Engineer: The surface this nanobody covers is largely helical, and it belongs to a DUF7344 domain-containing protein from Halobacteria. Both chains are numbered sequentially, not by an antibody scheme.

Target: MSDDGFRDSGDGNTSESPVPDSITRNQTVTEGLDIVCSLLASPRRRYLLYYLLSLDDAVGELDAAVNAVQAYEAAGNRTDNPPPRESLKIDLHHNHLPRLAETRNCAYDRRRGTIRFTPHPTLEELVEHTRYKELN

Starting nanobody: QVQLQESGGGLVQAGGSLRLSCKASGIIFSLNTMTWYRQAPGKERELVALITSRGKPVTVDSVKGRFTISRDNVQNTVYLEMNNLKPEDTAVYYCNAFGVYIRGDYWGQGTQVTVSS

Backbone model:
């Protein structure tokens, strides 16, 4: 009987080894979903993903992405004016494309301004759903 | 086989007017946002105006009050009425569409608008 050992971890949830495989798998799935949900929590990043989903060959360009995202934002209900093109380009280049590349959802060539879209299947599935809701 | 065909461009003197049309086929036109872009020589393609599936028009500041966008869902056509044209409006004008049912990045050949001073 080892009930005391199971309850002794106060705030330190240090059930590392020998943690059952199901707990590890649940944490891994939960971490993956947290990453995907964090990527989807930005309206501008969702619009970028919709542009990337529209590509027949999964290859896009920064300037084309800027044009598409500007139009998506301009069409949105809360937009007073289309965002200025230059500020949008800066934000996609320095923030959103690096975030997608860091999470291995694209390969971004900064010098050429080219984007290869390589989304994780879970991200792709959820983006399809948000696209349906948001662009419908 | 999405097809977008722009027309109505031409040569006009400053202060004049033109009406551009874009006829669409291969999409469910009434469910899509229709967009006009333009590209002047040596410049990047830029948004000019759009009209949502529900009929909300949006125009960029540089053309506000001069350009009007509208759509005819029976004829599957979007229009750009351009008034008080200026030499800086000289460009090739392209229409584009986006929405739930459009996959791919489809552009027509564009229509040239030239405004002489």
């Amino acid at each position: 009987m080892s009930d005391d050992g199971f309850r002794d971890s106060g705030d330190g949830n240090t059930s590392e080894s020998p943690v059952p495989d199901s707990i590890t798998r649940n944490q891994t799935v939960t971490e993956g979903l947290d990453i995907v949900c964090s990527l989807l929590a930005s309206p501008r990043r969702r619009y970028l993903l919709y542009y990337l989903l529209s590509l027949d060959d999964a290859v896009g360009e920064l300037d084309a992405a800027v044009n598409a995202v500007q139009a998506y934002e301009a069409a949105g209900n809360r937009t007073d004016n289309p965002p200025p093109r230059e500020s949008l380009k800066i934000d996609l280049h320095h923030n959103h494309l690096p975030r997608l590349a860091e999470t291995r959802n694209c390969a971004y060539d900064r010098r050429r301004g080219t984007i290869r879209f390589t989304p994780h299947p879970t991200l792709e599935e959820l983006v399809e759903h948000t696209r349906y809701k948001e662009l419908n | 086989q999405v097809q977008l065909q722009e027309s109505g461009g031409g040569l006009v003197q400053a202060g004049g007017s033109l009406r551009l049309s874009c006829k669409a086929s291969g999409i469910i036109f009434s469910l899509n946002t229709m967009t006009w872009y333009r590209q002047a020589p040596g410049k990047e393609r830029e948004l000019v105006a759009l009209i949502t599936s529900r009929g909300k028009p949006v125009t960029v500041d540089s053309v506000k009050g001069r350009f009007t966008i509208s759509r005819d869902n029976v004829q599957n056509t979007v229009y750009l009425e351009m008034n008080n044209l200026k030499p800086e409006d000289t460009a090739v004008y392209y229409c584009n569409a986006f929405g739930v049912y459009i996959r791919g990045d489809y552009w027509g050949q564009g229509t040239q608008v030239t405004v002489s001073s």

What lies against what?

Analyst: The binder's CDR2 and nearby framework cover the target's Ala71, Ala74, Ala75 and Pro82. CDR3 reaches Tyr72 and the C-terminal stretch from Glu128 to Asn136. These structures and all the outcomes, however plausible, are computed rather than measured.

Engineer: The first candidate is T59V, in CDR2, where the binder's Thr59 grazes the target's Pro82. How does it rank against the starting design, our current parent?

Analyst: About level in predicted binding, so the parent stays. Val59 makes no consistent contact, which suggests the brush with Pro82 contributes little.

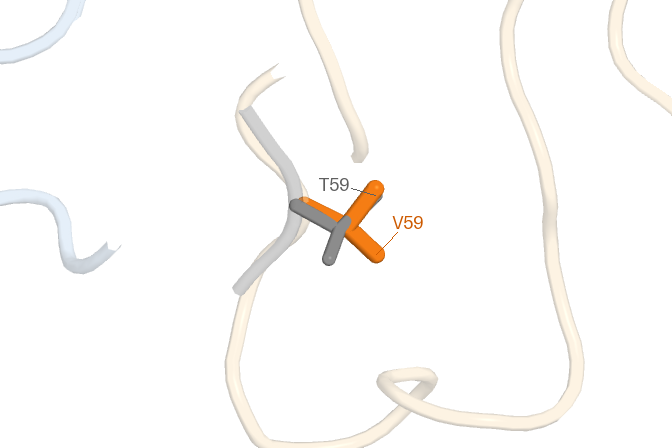
The T59V site, with no target residue near enough to draw; close-ups show old side chains in gray, new ones in orange and target residues in blue. Here and below, any dashes link polar atoms that lie close in one sampled model; the description keeps to bonds found in a majority of the models.

Engineer: Next are F98Y and V100L, both in CDR3. Phe98 rests against the target's Ala71, Tyr72, Ala75 and Leu135. Val100 lies on Tyr132 and Asn136, and its backbone hydrogen-bonds to Arg131. Does the pair weaken or strengthen the grip?

Analyst: It greatly weakens the predicted grip and is dropped. No reliable binding arrangement emerges. The added hydroxyl may suit that nonpolar patch poorly, or leucine may crowd the target's tail, but the two effects can't be separated.

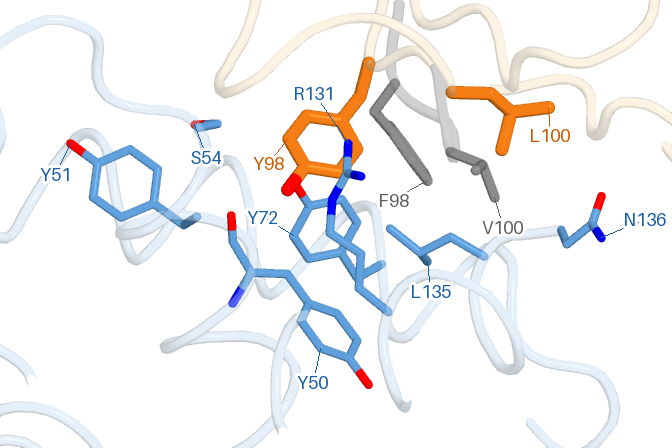
F98Y and V100L, with target residues including Tyr72, Arg131, Leu135 and Asn136.

Engineer: What happens to binding with F98P, which replaces that same ring on Ala71, Tyr72, Ala75 and Leu135?

Analyst: Predicted binding falls steeply, and the binder has no convincing placement. Proline probably can't fill the ring's space, and its constrained backbone may distort the base of CDR3.

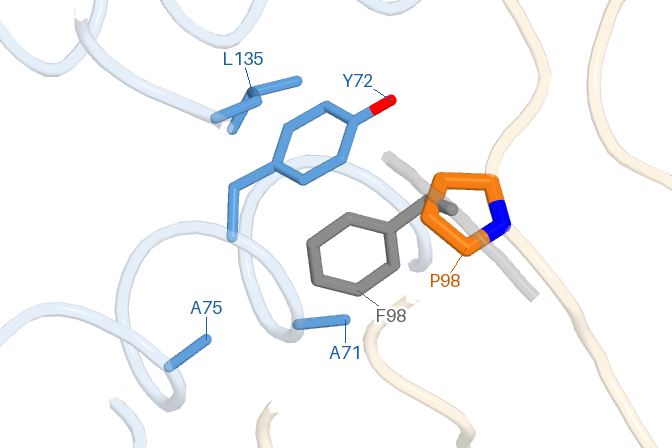
F98P beside the target's Ala71, Tyr72, Ala75 and Leu135.

Engineer: Now T35Q with G104A. Thr35, in CDR1, just reaches the target's Ala71, while Gly104, in CDR3, shares a backbone hydrogen bond with the target's Ser54. Is this a weaker binder?

Analyst: It is predicted to be roughly equivalent, so the parent stands. The binder sits differently, with Gln35 brushing Tyr72 and Ala104 making no lasting contact. The Ser54 bond looks dispensable, though the changed pose clouds the comparison.

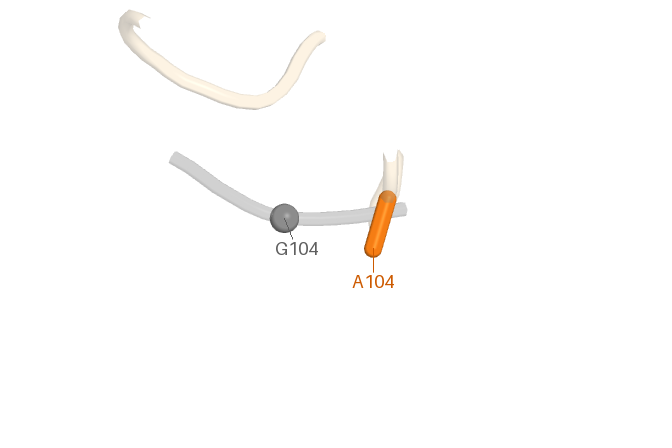
The G104A site, with no target residue near enough to draw.

Engineer: In CDR2, Thr52 leans on the target's Ala75, and Arg54 has no regular partner. How do T52M and R54V together change affinity?

Analyst: They probably lower it a great deal, and neither is kept. The prediction settles on no clear pose. Methionine could be too long to sit against Ala75, or losing arginine could affect the loop or its charge. Neither substitution is isolated.

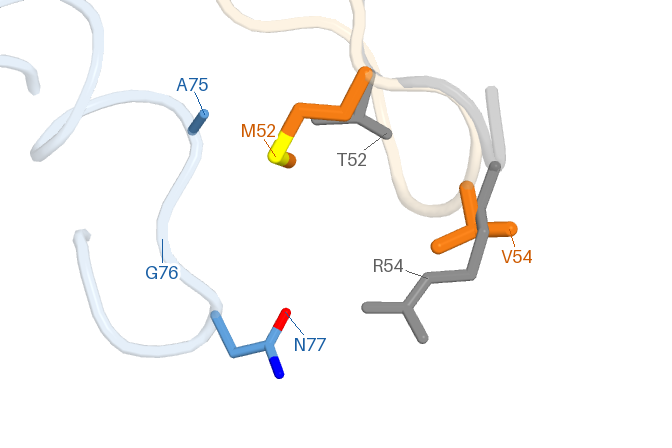
T52M and R54V, with the target's Ala75, Gly76 and Asn77.

Engineer: Would F98L be a gain or a loss? It puts a nonaromatic hydrophobe where the ring meets Ala71, Tyr72, Ala75 and Leu135.

Analyst: A large predicted loss, without a dependable pose. Hydrophobicity alone seems insufficient. Phenylalanine's broad, flat ring probably spans the gap between the target's Ala71–Ala75 helix and Leu135 in a way leucine can't.

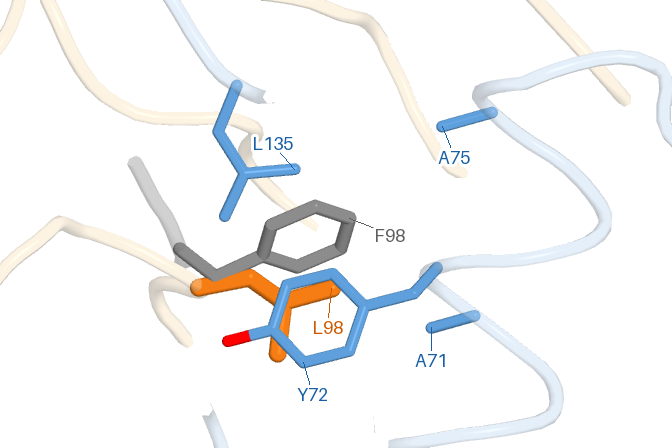
F98L among the target's Ala71, Tyr72, Ala75 and Leu135.

Engineer: The binder's Leu50, in CDR2, covers the target's Ala71, Ala74 and Ala75. Where does L50K rank?

Analyst: Far below the parent in predicted binding, with no well-defined complex. Three alanine methyl groups offer nothing to compensate a charge, so burying lysine there is likely to be costly.

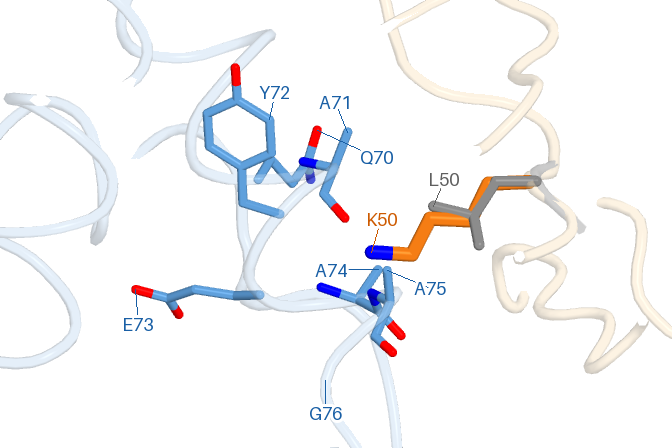
L50K against the target's Gln70 through Gly76.

Engineer: Thr33, in CDR1, makes only a glancing contact with the target's Ala75. Does T33A tighten or loosen the grip?

Analyst: The modelled grip is much looser, and the binder finds no reliable position. So slight a contact doesn't explain that. Thr33 might support the neighbouring loops, but that is conjecture.

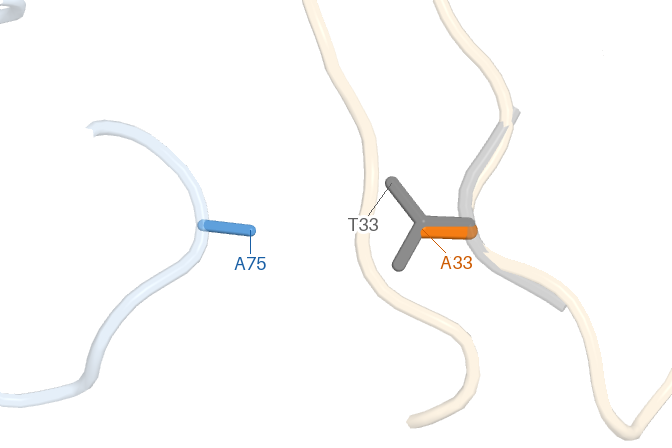
T33A near the target's Ala75.

Engineer: Suppose we introduce V58I in CDR2, where valine sits against the target's Ala74 and Pro82. What happens to binding?

Analyst: Predicted binding stays about where it is, and we keep valine. Ile58 holds both contacts, although the binder's Leu50 loses touch with Ala74 and its Lys56 loses a hydrogen bond to the backbone of Gly76. There seems to be room for an extra carbon, but no net benefit.

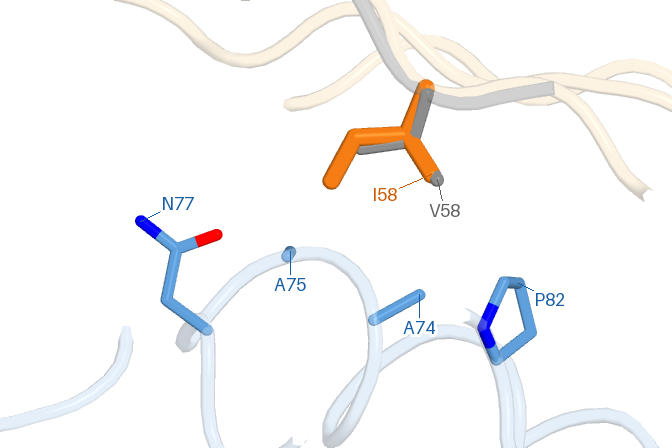
V58I with the target's Ala74, Ala75, Asn77 and Pro82.

Engineer: Does V58T, at that same contact with Ala74 and Pro82, make a weaker binder?

Analyst: Yes, a far weaker one by prediction, with no trustworthy pose. Threonine has nearly valine's shape but trades a methyl for a hydroxyl. Since isoleucine is tolerated, this spot appears to need a nonpolar side chain more than an exact size.

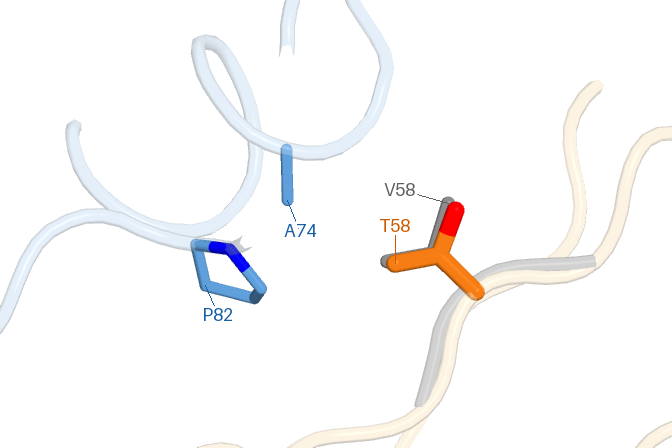
V58T beside the target's Ala74 and Pro82.

Engineer: Next door in CDR2, Pro57 has no persistent contact with the target. How does P57T change affinity?

Analyst: It probably raises it, and this candidate becomes the parent. Thr57 makes no persistent contact either, but the neighbouring Lys56 gains a hydrogen bond to the backbone of the target's Ala74 and gives up the one to Gly76. Removing proline's constraint may let the loop settle better against the end of the helix.

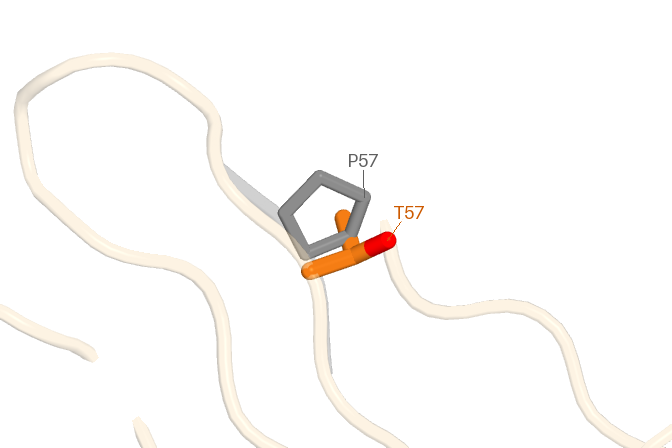
The P57T site, with no target residue near enough to draw.

Engineer: With Thr57 in place, is R103K a gain or a loss? Arg103, in CDR3, forms a salt bridge with the target's Glu128 but also lies near the like-charged Arg131.

Analyst: Neither, as far as the prediction goes, so arginine stays. Lys103 lacks the salt bridge and only skims the target's Leu53 and Ser54, while the binder's Lys56 regains its bond to Gly76. Losing an attraction and a repulsion together may roughly cancel.

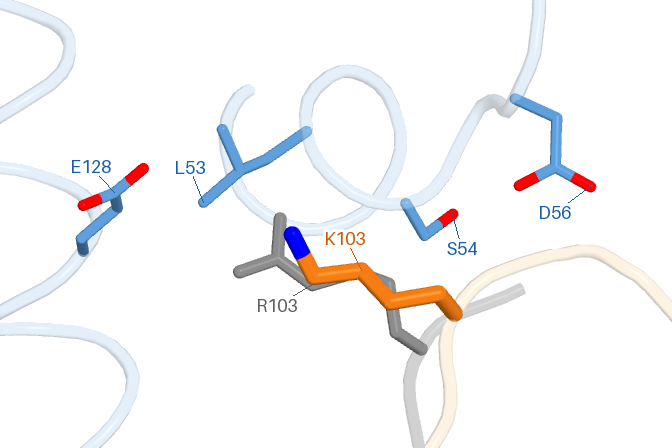
R103K with the target's Leu53, Ser54, Asp56 and Glu128.

Engineer: Now K56R with V100S. In this parent, Lys56 hydrogen-bonds to the backbones of the target's Ala74, Ala75 and Asn77. Val100 lies against Tyr132, Leu135 and Asn136, with its backbone bonded to Arg131. How does the pair rank?

Analyst: Above the parent in predicted binding, so both substitutions carry forward alongside Thr57. Arg56 keeps the backbone bonds to Ala74 and Ala75, and both hydrogen-bonds to Asn77 and lies against it. Ser100 retains the Arg131 bond and its packing on Tyr132 and Asn136. It adds hydrogen bonds to the backbones of those two residues, plus a backbone-to-backbone bond with Leu135.

Helix ends often expose carbonyl groups, which could suit arginine's several donors and serine's compact hydroxyl. Either substitution, or both, could account for the gain.

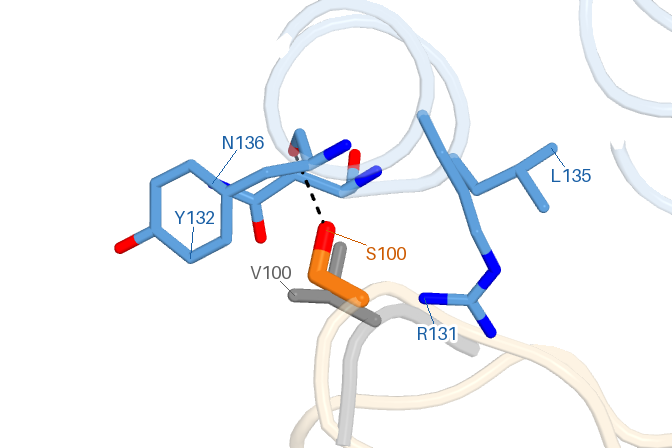
V100S with the target's Arg131, Tyr132, Leu135 and Asn136.

Engineer: On that parent, do T52S and F98L together weaken or strengthen the grip? Thr52 touches the target's Ala75, and Phe98 still meets Ala71, Tyr72, Ala75 and Leu135.

Analyst: They sharply weaken the predicted grip and are not kept. Ser52 has no stable contact, and Leu98 lies on Ala68, Ala71 and Tyr72, no longer reaching Ala75 or Leu135. Elsewhere in the binder, Leu47 leaves Ala71, Gly99 loses its bond to Arg131, and Ser100 loses its bond to Tyr132. This fits the idea that the ring ties the two target patches together, though T52S may share responsibility.

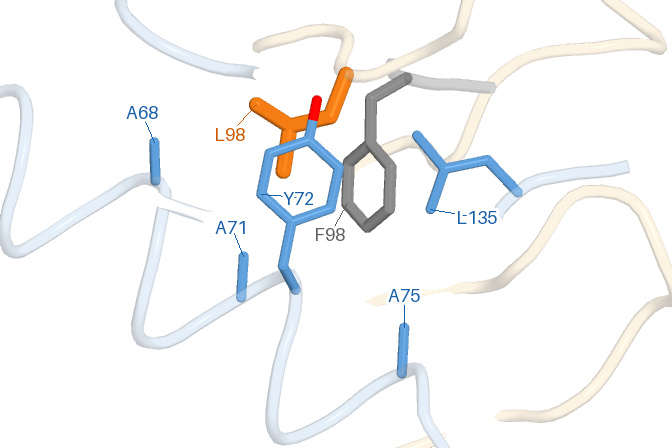
F98L with the target's Ala68, Ala71, Tyr72, Ala75 and Leu135.

Engineer: What happens to binding with L50A and V58T? Leu50 covers the target's Ala71, Ala74 and Ala75, and Val58 meets Ala74 and Pro82.

Analyst: Predicted binding drops heavily, with no credible pose, so the parent remains. Alanine would leave much of the patch uncovered, while threonine puts a hydroxyl beside it. V58T alone is very damaging in the earlier parent, so the cost of L50A itself is unknown.

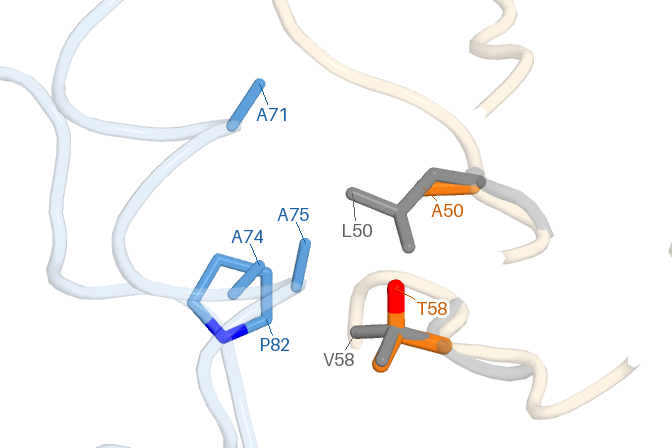
L50A and V58T, with the target's Ala71, Ala74, Ala75 and Pro82.

Engineer: Which design is best overall?

Analyst: The one carrying K56R, P57T and V100S. Its predicted binding is far better than the starting design's, and its modelled interface is moderately confident.

Final nanobody: QVQLQESGGGLVQAGGSLRLSCKASGIIFSLNTMTWYRQAPGKERELVALITSRGRTVTVDSVKGRFTISRDNVQNTVYLEMNNLKPEDTAVYYCNAFGSYIRGDYWGQGTQVTVSS

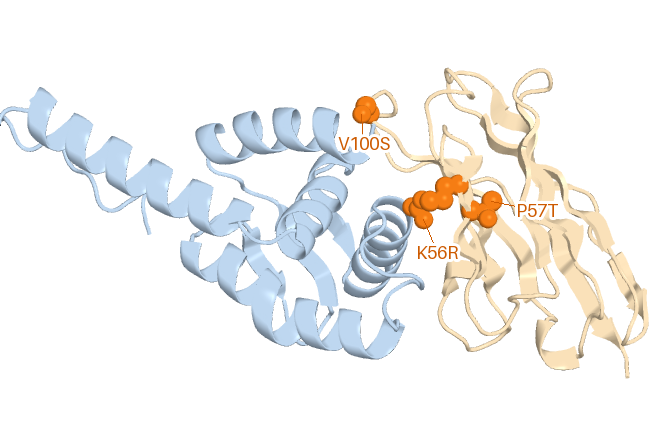
The whole final complex, with the target in pale blue, the binder in pale orange and the side chains that differ from the start as orange spheres.

Engineer: So what does this target want from a binder?

Analyst: The predictions favor a nonpolar centre with hydrogen bonds around it. The binder's Phe98 spans the target's alanine-rich helix and Leu135, Leu50 covers the alanines, and valine or isoleucine at 58 meets Ala74 and Pro82. Framework residues Tyr37, Glu44, Leu47 and Lys64 add contacts whose importance is untested.

At the edges, they favor threonine over proline at 57, and Arg56 together with Ser100, both bonding to the target's backbone. Binder positions 35, 59, 103 and 104 appear to tolerate the changes tried.

The predictions favor keeping Thr33 despite its slight contact, and Thr52 too, although that evidence comes only from paired substitutions. Above all, they argue against a charge at 50, a hydroxyl at 58, and giving up the phenylalanine ring at 98.